Scientist: The target is a LytTR-family transcriptional regulator from Chitinophaga, and the binder is a nanobody, with both chains numbered straight along the sequences shown.

Target sequence: MYEHILDKPILLPHKGNIYKPVILRDIIYAKVDGAYIVIKYVNGSTVPFELSMSRLQEMLPPTHFCRISRNYLVSITHIDFLEKNNHTITISKESLPLSENFRKEFYARYLLPV

Starting nanobody: QVQLVESGGGLVQAGGSLRLSCAASGYTSSIFQMGWFRQAPGKEREGVAAMFLARGNTLYADSVKGRFTISRDKGKNTVYLQMDSLKPEDTATYYCAALVAPGGGLPEVHWGQGTQVTVSS

The two are predicted to dock like this:
Amino acid sequence: MYEHILDKPILLPHKGNIYKPVILRDIIYAKVDGAYIVIKYVNGSTVPFELSMSRLQEMLPPTHFCRISRNYLVSITHIDFLEKNNHTITISKESLPLSENFRKEFYARYLLPV
Amino acid sequence: QVQLVESGGGLVQAGGSLRLSCAASGYTSSIFQMGWFRQAPGKEREGVAAMFLARGNTLYADSVKGRFTISRDKGKNTVYLQMDSLKPEDTATYYCAALVAPGGGLPEVHWGQGTQVTVSS
């Protein structure tokens, strides 16, 4: 049951009245890009959506998706590396900063202290 | 309420193997991570291994990498710790832990009662 939490689709506003389904397991991260959110998928593609980061965060399970900065929300199980000394997350071959204000909540998603 | 029951502890000779089991029951919220901690007499409790249940990603303490393996049964709320190449310094009480997300606030850790592992020289 709990192993299927990422198989659930959500319906997100893409453009005008057009909505696109997004499967949670396919999300690598979401990035703020002006007035839009750009979602990067496991297949490498990116798609813009017309919603705020705050609204997207409300729709995603907080156990598996966490803000790491003002501009990024990441899928925790897709993180490749965490460099604790540099506060840097490597995900999908990209290096992203884990901003100070987001560190406590980010680390709370891990059972083992890192 | 989440209830965790460990089993599989015991006495084993150095170089031997042991397999711990942890069965979870009673939970209605999302358990999203399960793992193992250990505590030797006079020492602080330390993390050993953990698994994110949705994708099966694993994390290990450096002291057990290559010797211990965390795994699970699909469709069951049971995780295992396979302990190979055991050393006397692995002697400890081993605790199962589950990380549970309540409807709001920070995740909560739930603990089992512990099972004793003793490795003789």

Every structure and every verdict on binding here comes from computer modelling, not from a laboratory measurement.

The first swap is Gln33Tyr, in CDR1 of the nanobody. How does it fare?

Colleague: It is predicted to be strongly damaging, so the starting design stays the running best. There, the side chain of Gln33 hydrogen-bonds to the backbone of the target's Arg109 and Leu111 and lies against the target's Tyr110 and Leu111. For the Tyr33 variant the model settles on no dependable placement, so its new contacts can't be read. A likely reason is size: tyrosine is bulkier than glutamine and may not fit the same space.

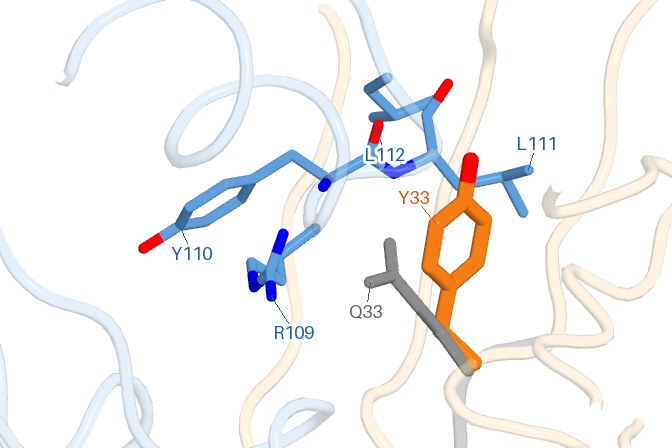
Gln33Tyr laid onto the earlier design's pose, with the old side chain in gray, the new one in orange and the target's Arg109, Tyr110, Leu111 and Leu112 in blue. Each close-up shows one of several predicted models, with close polar atoms joined by dashes; a bond that most other predictions lack is treated as absent in the text.

Scientist: The next step makes three swaps in the starting design: Phe32Ile in CDR1, Arg55Ile in CDR2 and Ala101Gly in CDR3. What happens?

Colleague: Predicted binding is sharply reduced, and the set is dropped. In the running best, Phe32 packs against the target's Thr63, His64 and Arg109. Arg55 touches the target's Leu6, Thr77 and His78, and its side chain hydrogen-bonds to the backbone of Thr77, despite sitting near the like-charged Arg25 of the target. Ala101 only grazes Thr63. The variant's placement is unreliable, and this step can't say which swap does the harm.

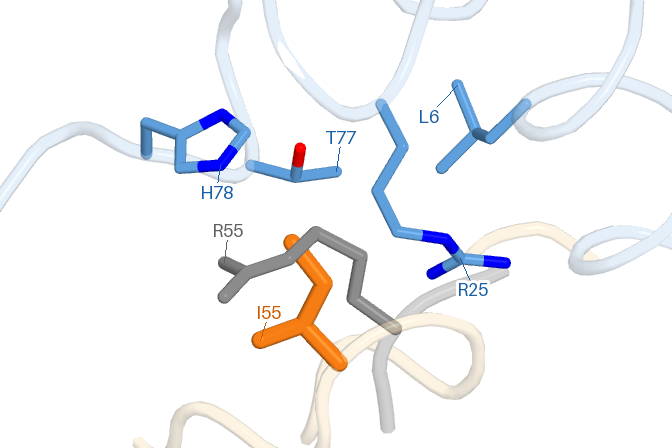
Close-up of Arg55Ile with the target's Leu6, Arg25, Thr77 and His78.

Scientist: Then take Phe32Ile by itself, still in the starting design.

Colleague: The model rates it much less likely to bind, so this one swap is enough for a large predicted loss. The running best is unchanged. Phe32 covers the target's Thr63, His64 and Arg109 with a flat aromatic ring; isoleucine is greasy too, but has no ring. That missing aromatic surface probably matters, though the variant has no trustworthy pose to confirm it.

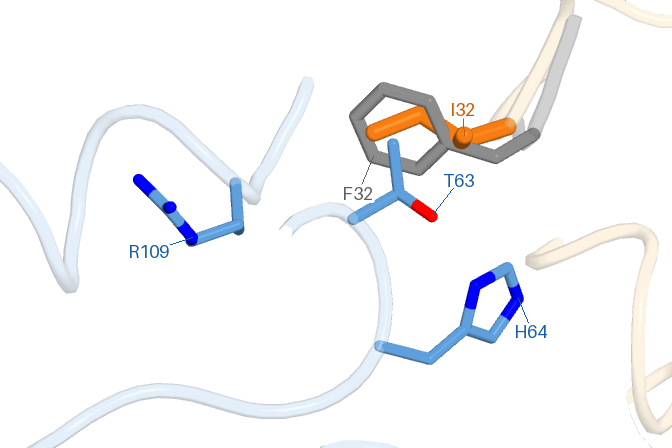
Phe32Ile laid onto the earlier design's pose, with the target's Thr63, His64 and Arg109.

Scientist: What about a triple: Gln33Trp in CDR1, with Leu53Ile and Leu59Arg in CDR2?

Colleague: It is predicted to bind more weakly, and the starting design stands. Gln33 brings the backbone hydrogen bonds already described, Leu53 rests on the target's Tyr2, and Leu59 rests on the target's Tyr110. Tryptophan is another bulky replacement at 33, which may be part of the problem, but three swaps came together and the blame can't be divided.

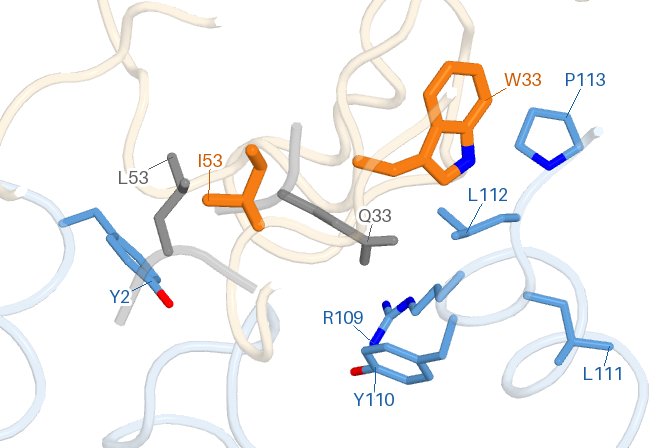
Close-up of Gln33Trp and Leu53Ile with the target's Tyr2, Arg109, Tyr110, Leu111, Leu112 and Pro113.

Scientist: And Arg55Ile in CDR2, now without partners?

Colleague: Predicted to be damaging; it isn't kept. The side chain of Arg55 hydrogen-bonds to the backbone of the target's Thr77, and isoleucine has no polar group to do that. Losing the bond likely costs more than is gained by moving a positive charge away from the target's Arg25.

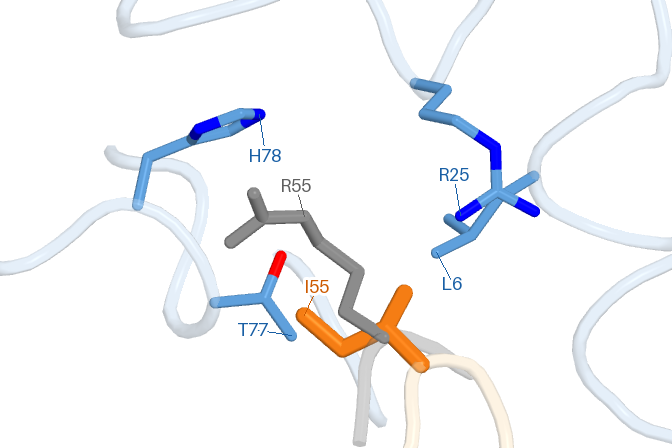
Close-up of Arg55Ile alone with the target's Leu6, Arg25, Thr77 and His78.

Scientist: Ile31Leu in CDR1 is a very mild change, one greasy side chain for another of the same size. Does it matter?

Colleague: By the model, yes: the variant is less likely to bind, and the running best stays put. Ile31 makes only a glancing contact with the target's Tyr2, so the contacts don't account for the loss.

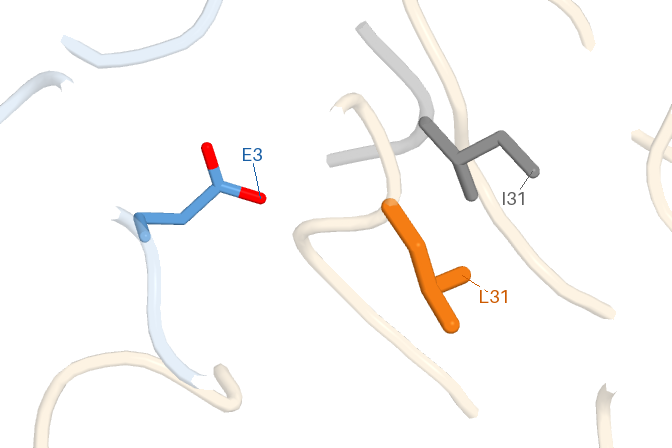
Close-up of Ile31Leu with the target's Glu3.

Scientist: Next is Ala54Asp, which puts a negative charge into CDR2.

Colleague: Predicted binding is reduced, and the alanine remains. Ala54 sits against the target's Leu6 and His64, while its own backbone hydrogen-bonds to the target's Arg25. Aspartate is larger and charged, and a charge beside greasy Leu6 is probably unwelcome.

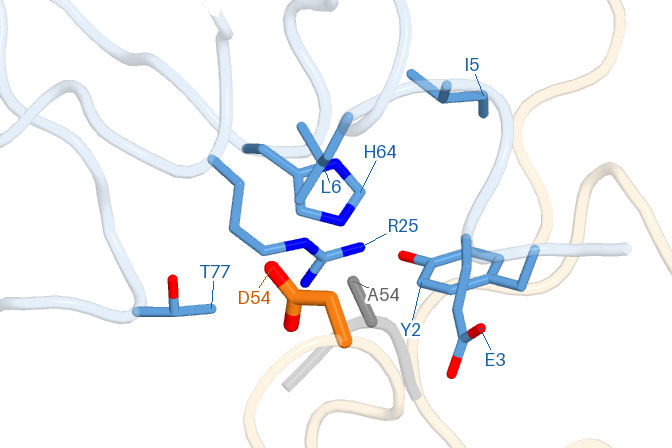
Close-up of Ala54Asp with the target's Tyr2, Glu3, Ile5, Leu6, Arg25, His64 and Thr77.

Scientist: Does going smaller there do better? This step has Ala54Gly, plus Pro102Ser and Val109Gln in CDR3.

Colleague: The combination is predicted to be damaging, so none of it is carried forward. Glycine would remove the small side chain that meets Leu6 and His64. Pro102 has no lasting contact with the target, and Val109 packs on the target's Leu111. No single swap can be held responsible.

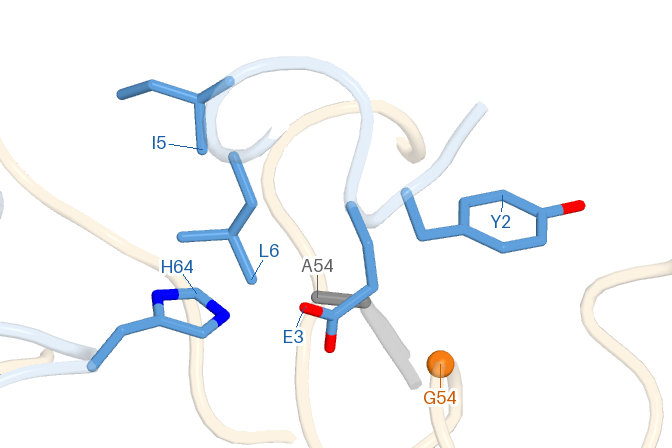
Close-up of Ala54Gly with the target's Tyr2, Glu3, Ile5, Leu6 and His64.

Scientist: Phe52Tyr, in CDR2, keeps the ring and adds a hydroxyl.

Colleague: It is predicted to bind much more weakly; the starting design holds. Phe52 lies against the target's Ile76, Thr77 and Tyr110. With the ring kept, the added polar group is the likely culprit, as it may have no good partner there.

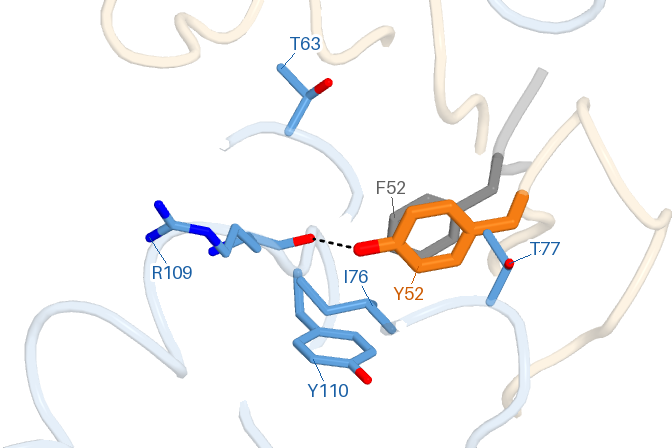
Close-up of Phe52Tyr with the target's Thr63, Ile76, Thr77, Arg109 and Tyr110.

Scientist: Now the reverse, Tyr27Phe in CDR1, which removes a hydroxyl.

Colleague: Less likely to bind, by the model, and so set aside. Tyr27 has no steady contact with the target, so nothing at the interface explains the result.

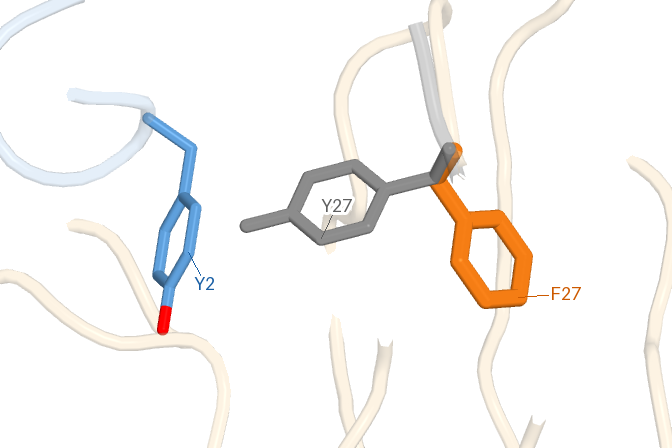
Tyr27Phe laid onto the earlier design's pose, with the target's Tyr2.

Scientist: In CDR3, Leu106Pro?

Colleague: Predicted binding drops steeply, and Leu106 stays. It packs on the target's Glu105. Proline is smaller and more rigid, so it may cover that spot less well, though the variant's pose is too uncertain to show it.

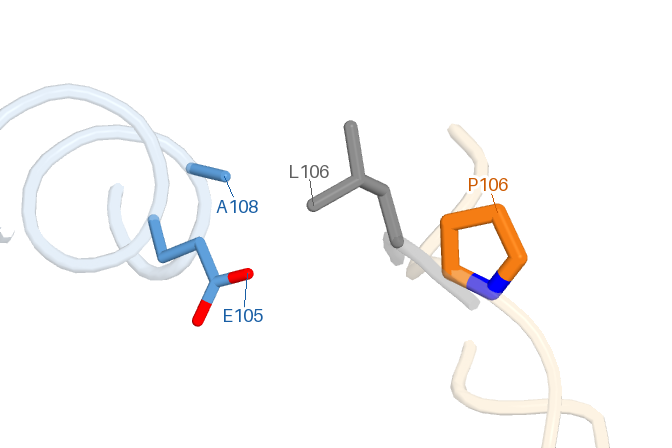
Leu106Pro laid onto the earlier design's pose, with the target's Glu105 and Ala108.

Scientist: Another triple: Ile31Val in CDR1, Leu59Arg in CDR2 and Leu99Phe in CDR3.

Colleague: This set is predicted to be severely damaging, leaving the running best as it was. Leu99 packs on the target's Arg109, Tyr110 and Leu111, and Leu59 on Tyr110, while Ile31 just grazes Tyr2. Leu59Arg has now appeared in two losing sets, but never alone, so its own effect stays open.

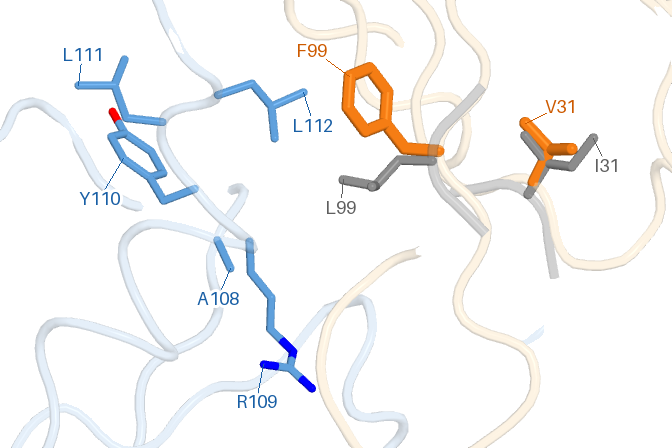
Close-up of Leu99Phe and Ile31Val with the target's Ala108, Arg109, Tyr110, Leu111 and Leu112.

Scientist: And Phe32Leu in CDR1 with Asn57Leu in CDR2 and Pro107Ile in CDR3?

Colleague: Much less likely to bind, according to the model, so the starting design survives again. Phe32Leu gives up the same aromatic ring as Phe32Ile, which may contribute. Asn57Leu also removes a side chain that hydrogen-bonds to the backbone of the target's Thr77, and Pro107 packs on the target's Ala108. The shares can't be separated.

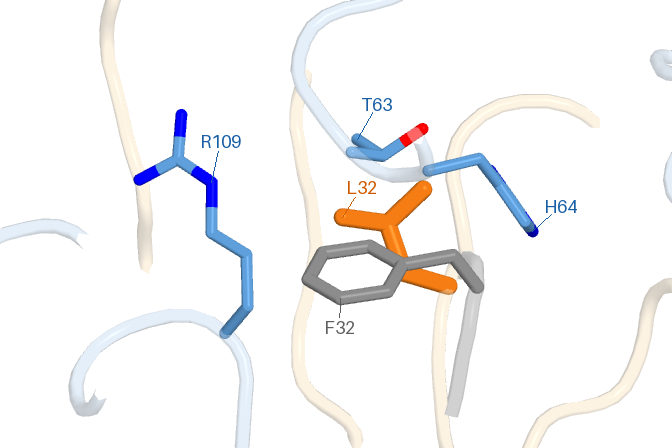
Phe32Leu laid onto the earlier design's pose, with the target's Thr63, His64 and Arg109.

Scientist: The next step combines Ser29His in CDR1 with Leu99Lys and Val109Gln in CDR3, swapping two greasy residues for polar ones.

Colleague: Predicted binding is improved, and all three swaps enter the running best. The contacts don't make the reason obvious. His29 only brushes the target's Met1 and Tyr2, and Lys99 keeps Leu111 but gives up Arg109 and Tyr110. Gln109 still packs on Leu111. Elsewhere, Phe32 loses Arg109 and Leu53 loses Tyr2. The gain belongs to the set, not to any one member.

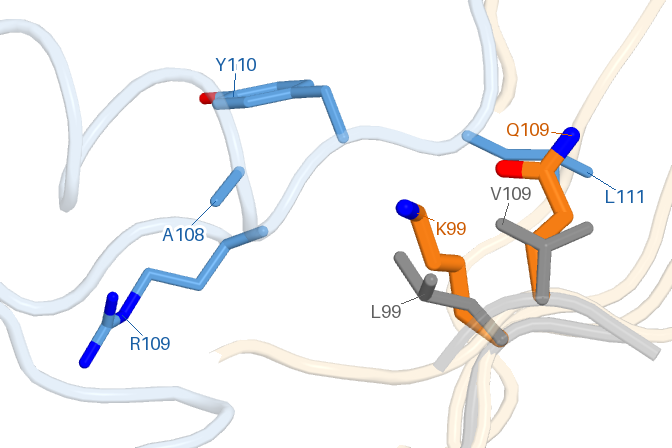
Close-up of Leu99Lys and Val109Gln with the target's Ala108, Arg109, Tyr110 and Leu111.

Scientist: Onto that design goes Met34Val, a smaller side chain in CDR1.

Colleague: It is predicted to be advantageous, and it is kept. Residue 34 itself merely skims the target's Leu111, before and after. The changes are around it: Phe32 regains Arg109, and the side chains of Lys99 and Gln109 now hydrogen-bond to the backbone of the target's Tyr110 and Leu112. In exchange, Gln33 loses its bond to the Arg109 backbone and Ala50 its packing on Leu111 and Leu112. Perhaps the smaller valine lets its neighbours resettle.

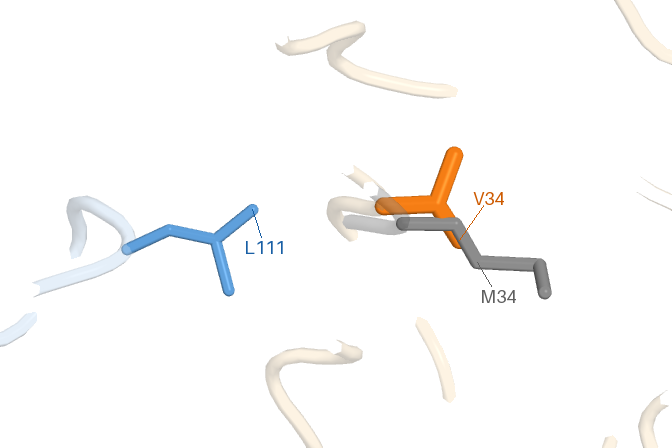
Close-up of Met34Val with the target's Leu111.

Scientist: With those four swaps in place, what does Asn57Arg in CDR2 do?

Colleague: The variant is predicted to bind more tightly and becomes the running best. Asn57 packs on the target's Thr77; Arg57 does too, and its side chain also hydrogen-bonds to the backbone of Ile79. Arginine's greater length is a plausible reason. Leu53 also gains the target's Glu3 and Gln109 gains Leu112, while Arg55 loses its packing on Thr77.

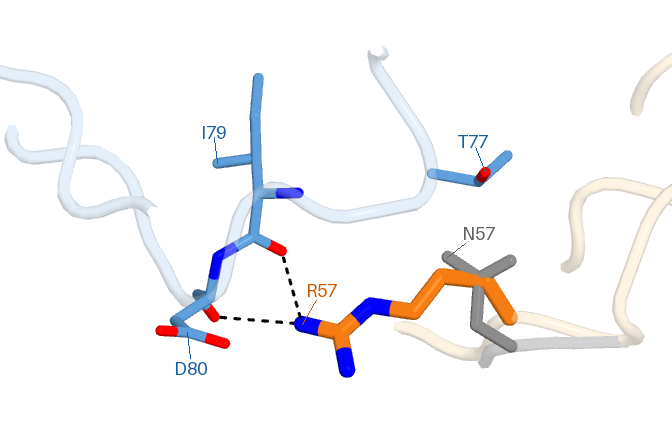
Close-up of Asn57Arg with the target's Thr77, Ile79 and Asp80.

Scientist: Does an arginine also work at a neighbouring CDR2 position, as Phe52Arg?

Colleague: No, it is predicted to be strongly damaging, and Phe52 stays. The phenylalanine still lies against the target's Ile76, Thr77 and Tyr110. Arginine swaps its greasy ring for a charge, which probably suits that patch poorly.

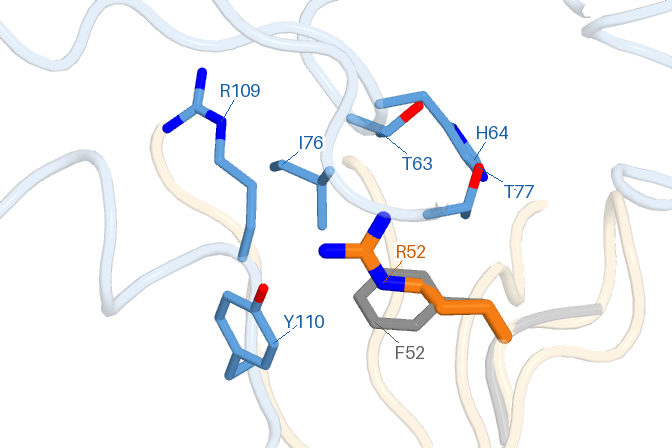
Phe52Arg laid onto the earlier design's pose, with the target's Thr63, His64, Ile76, Thr77, Arg109 and Tyr110.

Scientist: Which design is the overall best, then?

Colleague: The one with Ser29His, Met34Val, Asn57Arg, Leu99Lys and Val109Gln. Its predicted binding is far better than the start's, though the model is only moderately confident in its interface.

Final nanobody: QVQLVESGGGLVQAGGSLRLSCAASGYTHSIFQVGWFRQAPGKEREGVAAMFLARGRTLYADSVKGRFTISRDKGKNTVYLQMDSLKPEDTATYYCAAKVAPGGGLPEQHWGQGTQVTVSS

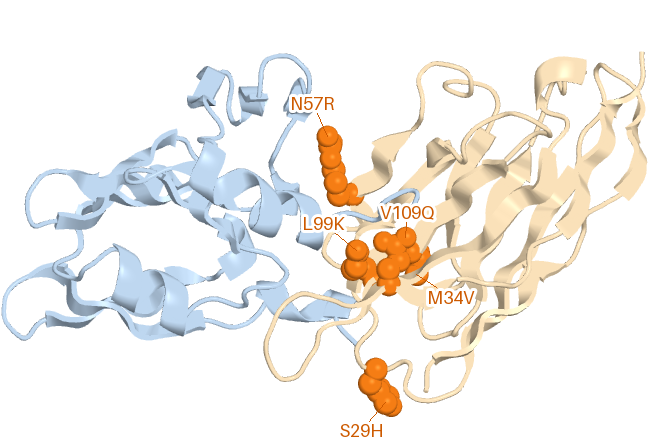
The whole final complex, with the target in pale blue, the binder in pale orange and the side chains that differ from the start as orange spheres.

Scientist: So what does this target want from a binder?

Colleague: The predictions favor greasy aromatic rings at two nanobody positions. Phe32 covers the target's Thr63, His64 and Arg109, and aliphatic replacements fare badly, clearly so for isoleucine. Phe52 meets Ile76, Thr77 and Tyr110, and there even a tyrosine hydroxyl is penalized, as is an arginine.

Around them, the predictions favor polar side chains long enough to reach the target's backbone: Arg55 to Thr77, Arg57 to Ile79, Gln33 to Leu111, Lys99 to Tyr110 and Gln109 to Leu112. The support is firmest for Arg55 and Arg57, which were tested singly. Lys99 and Gln109 arrived together with His29, and Val109Gln also sat in a losing set, so their separate worth is unknown.

Position 54 seems to want its small, uncharged alanine: aspartate alone is unfavorable, while glycine was tried only in company. Leu106, against Glu105 and Ala108, is better not made proline. Arg72 forms a salt bridge with the target's Glu3 and was never varied, so keeping it is simply the cautious choice.

What to avoid, on these predictions, is bulk at 33, though tryptophan was never tried there alone, and polar or charged groups at 52. Positions 27 and 31 also call for care, since mild swaps there are predicted to hurt for reasons the contacts don't show.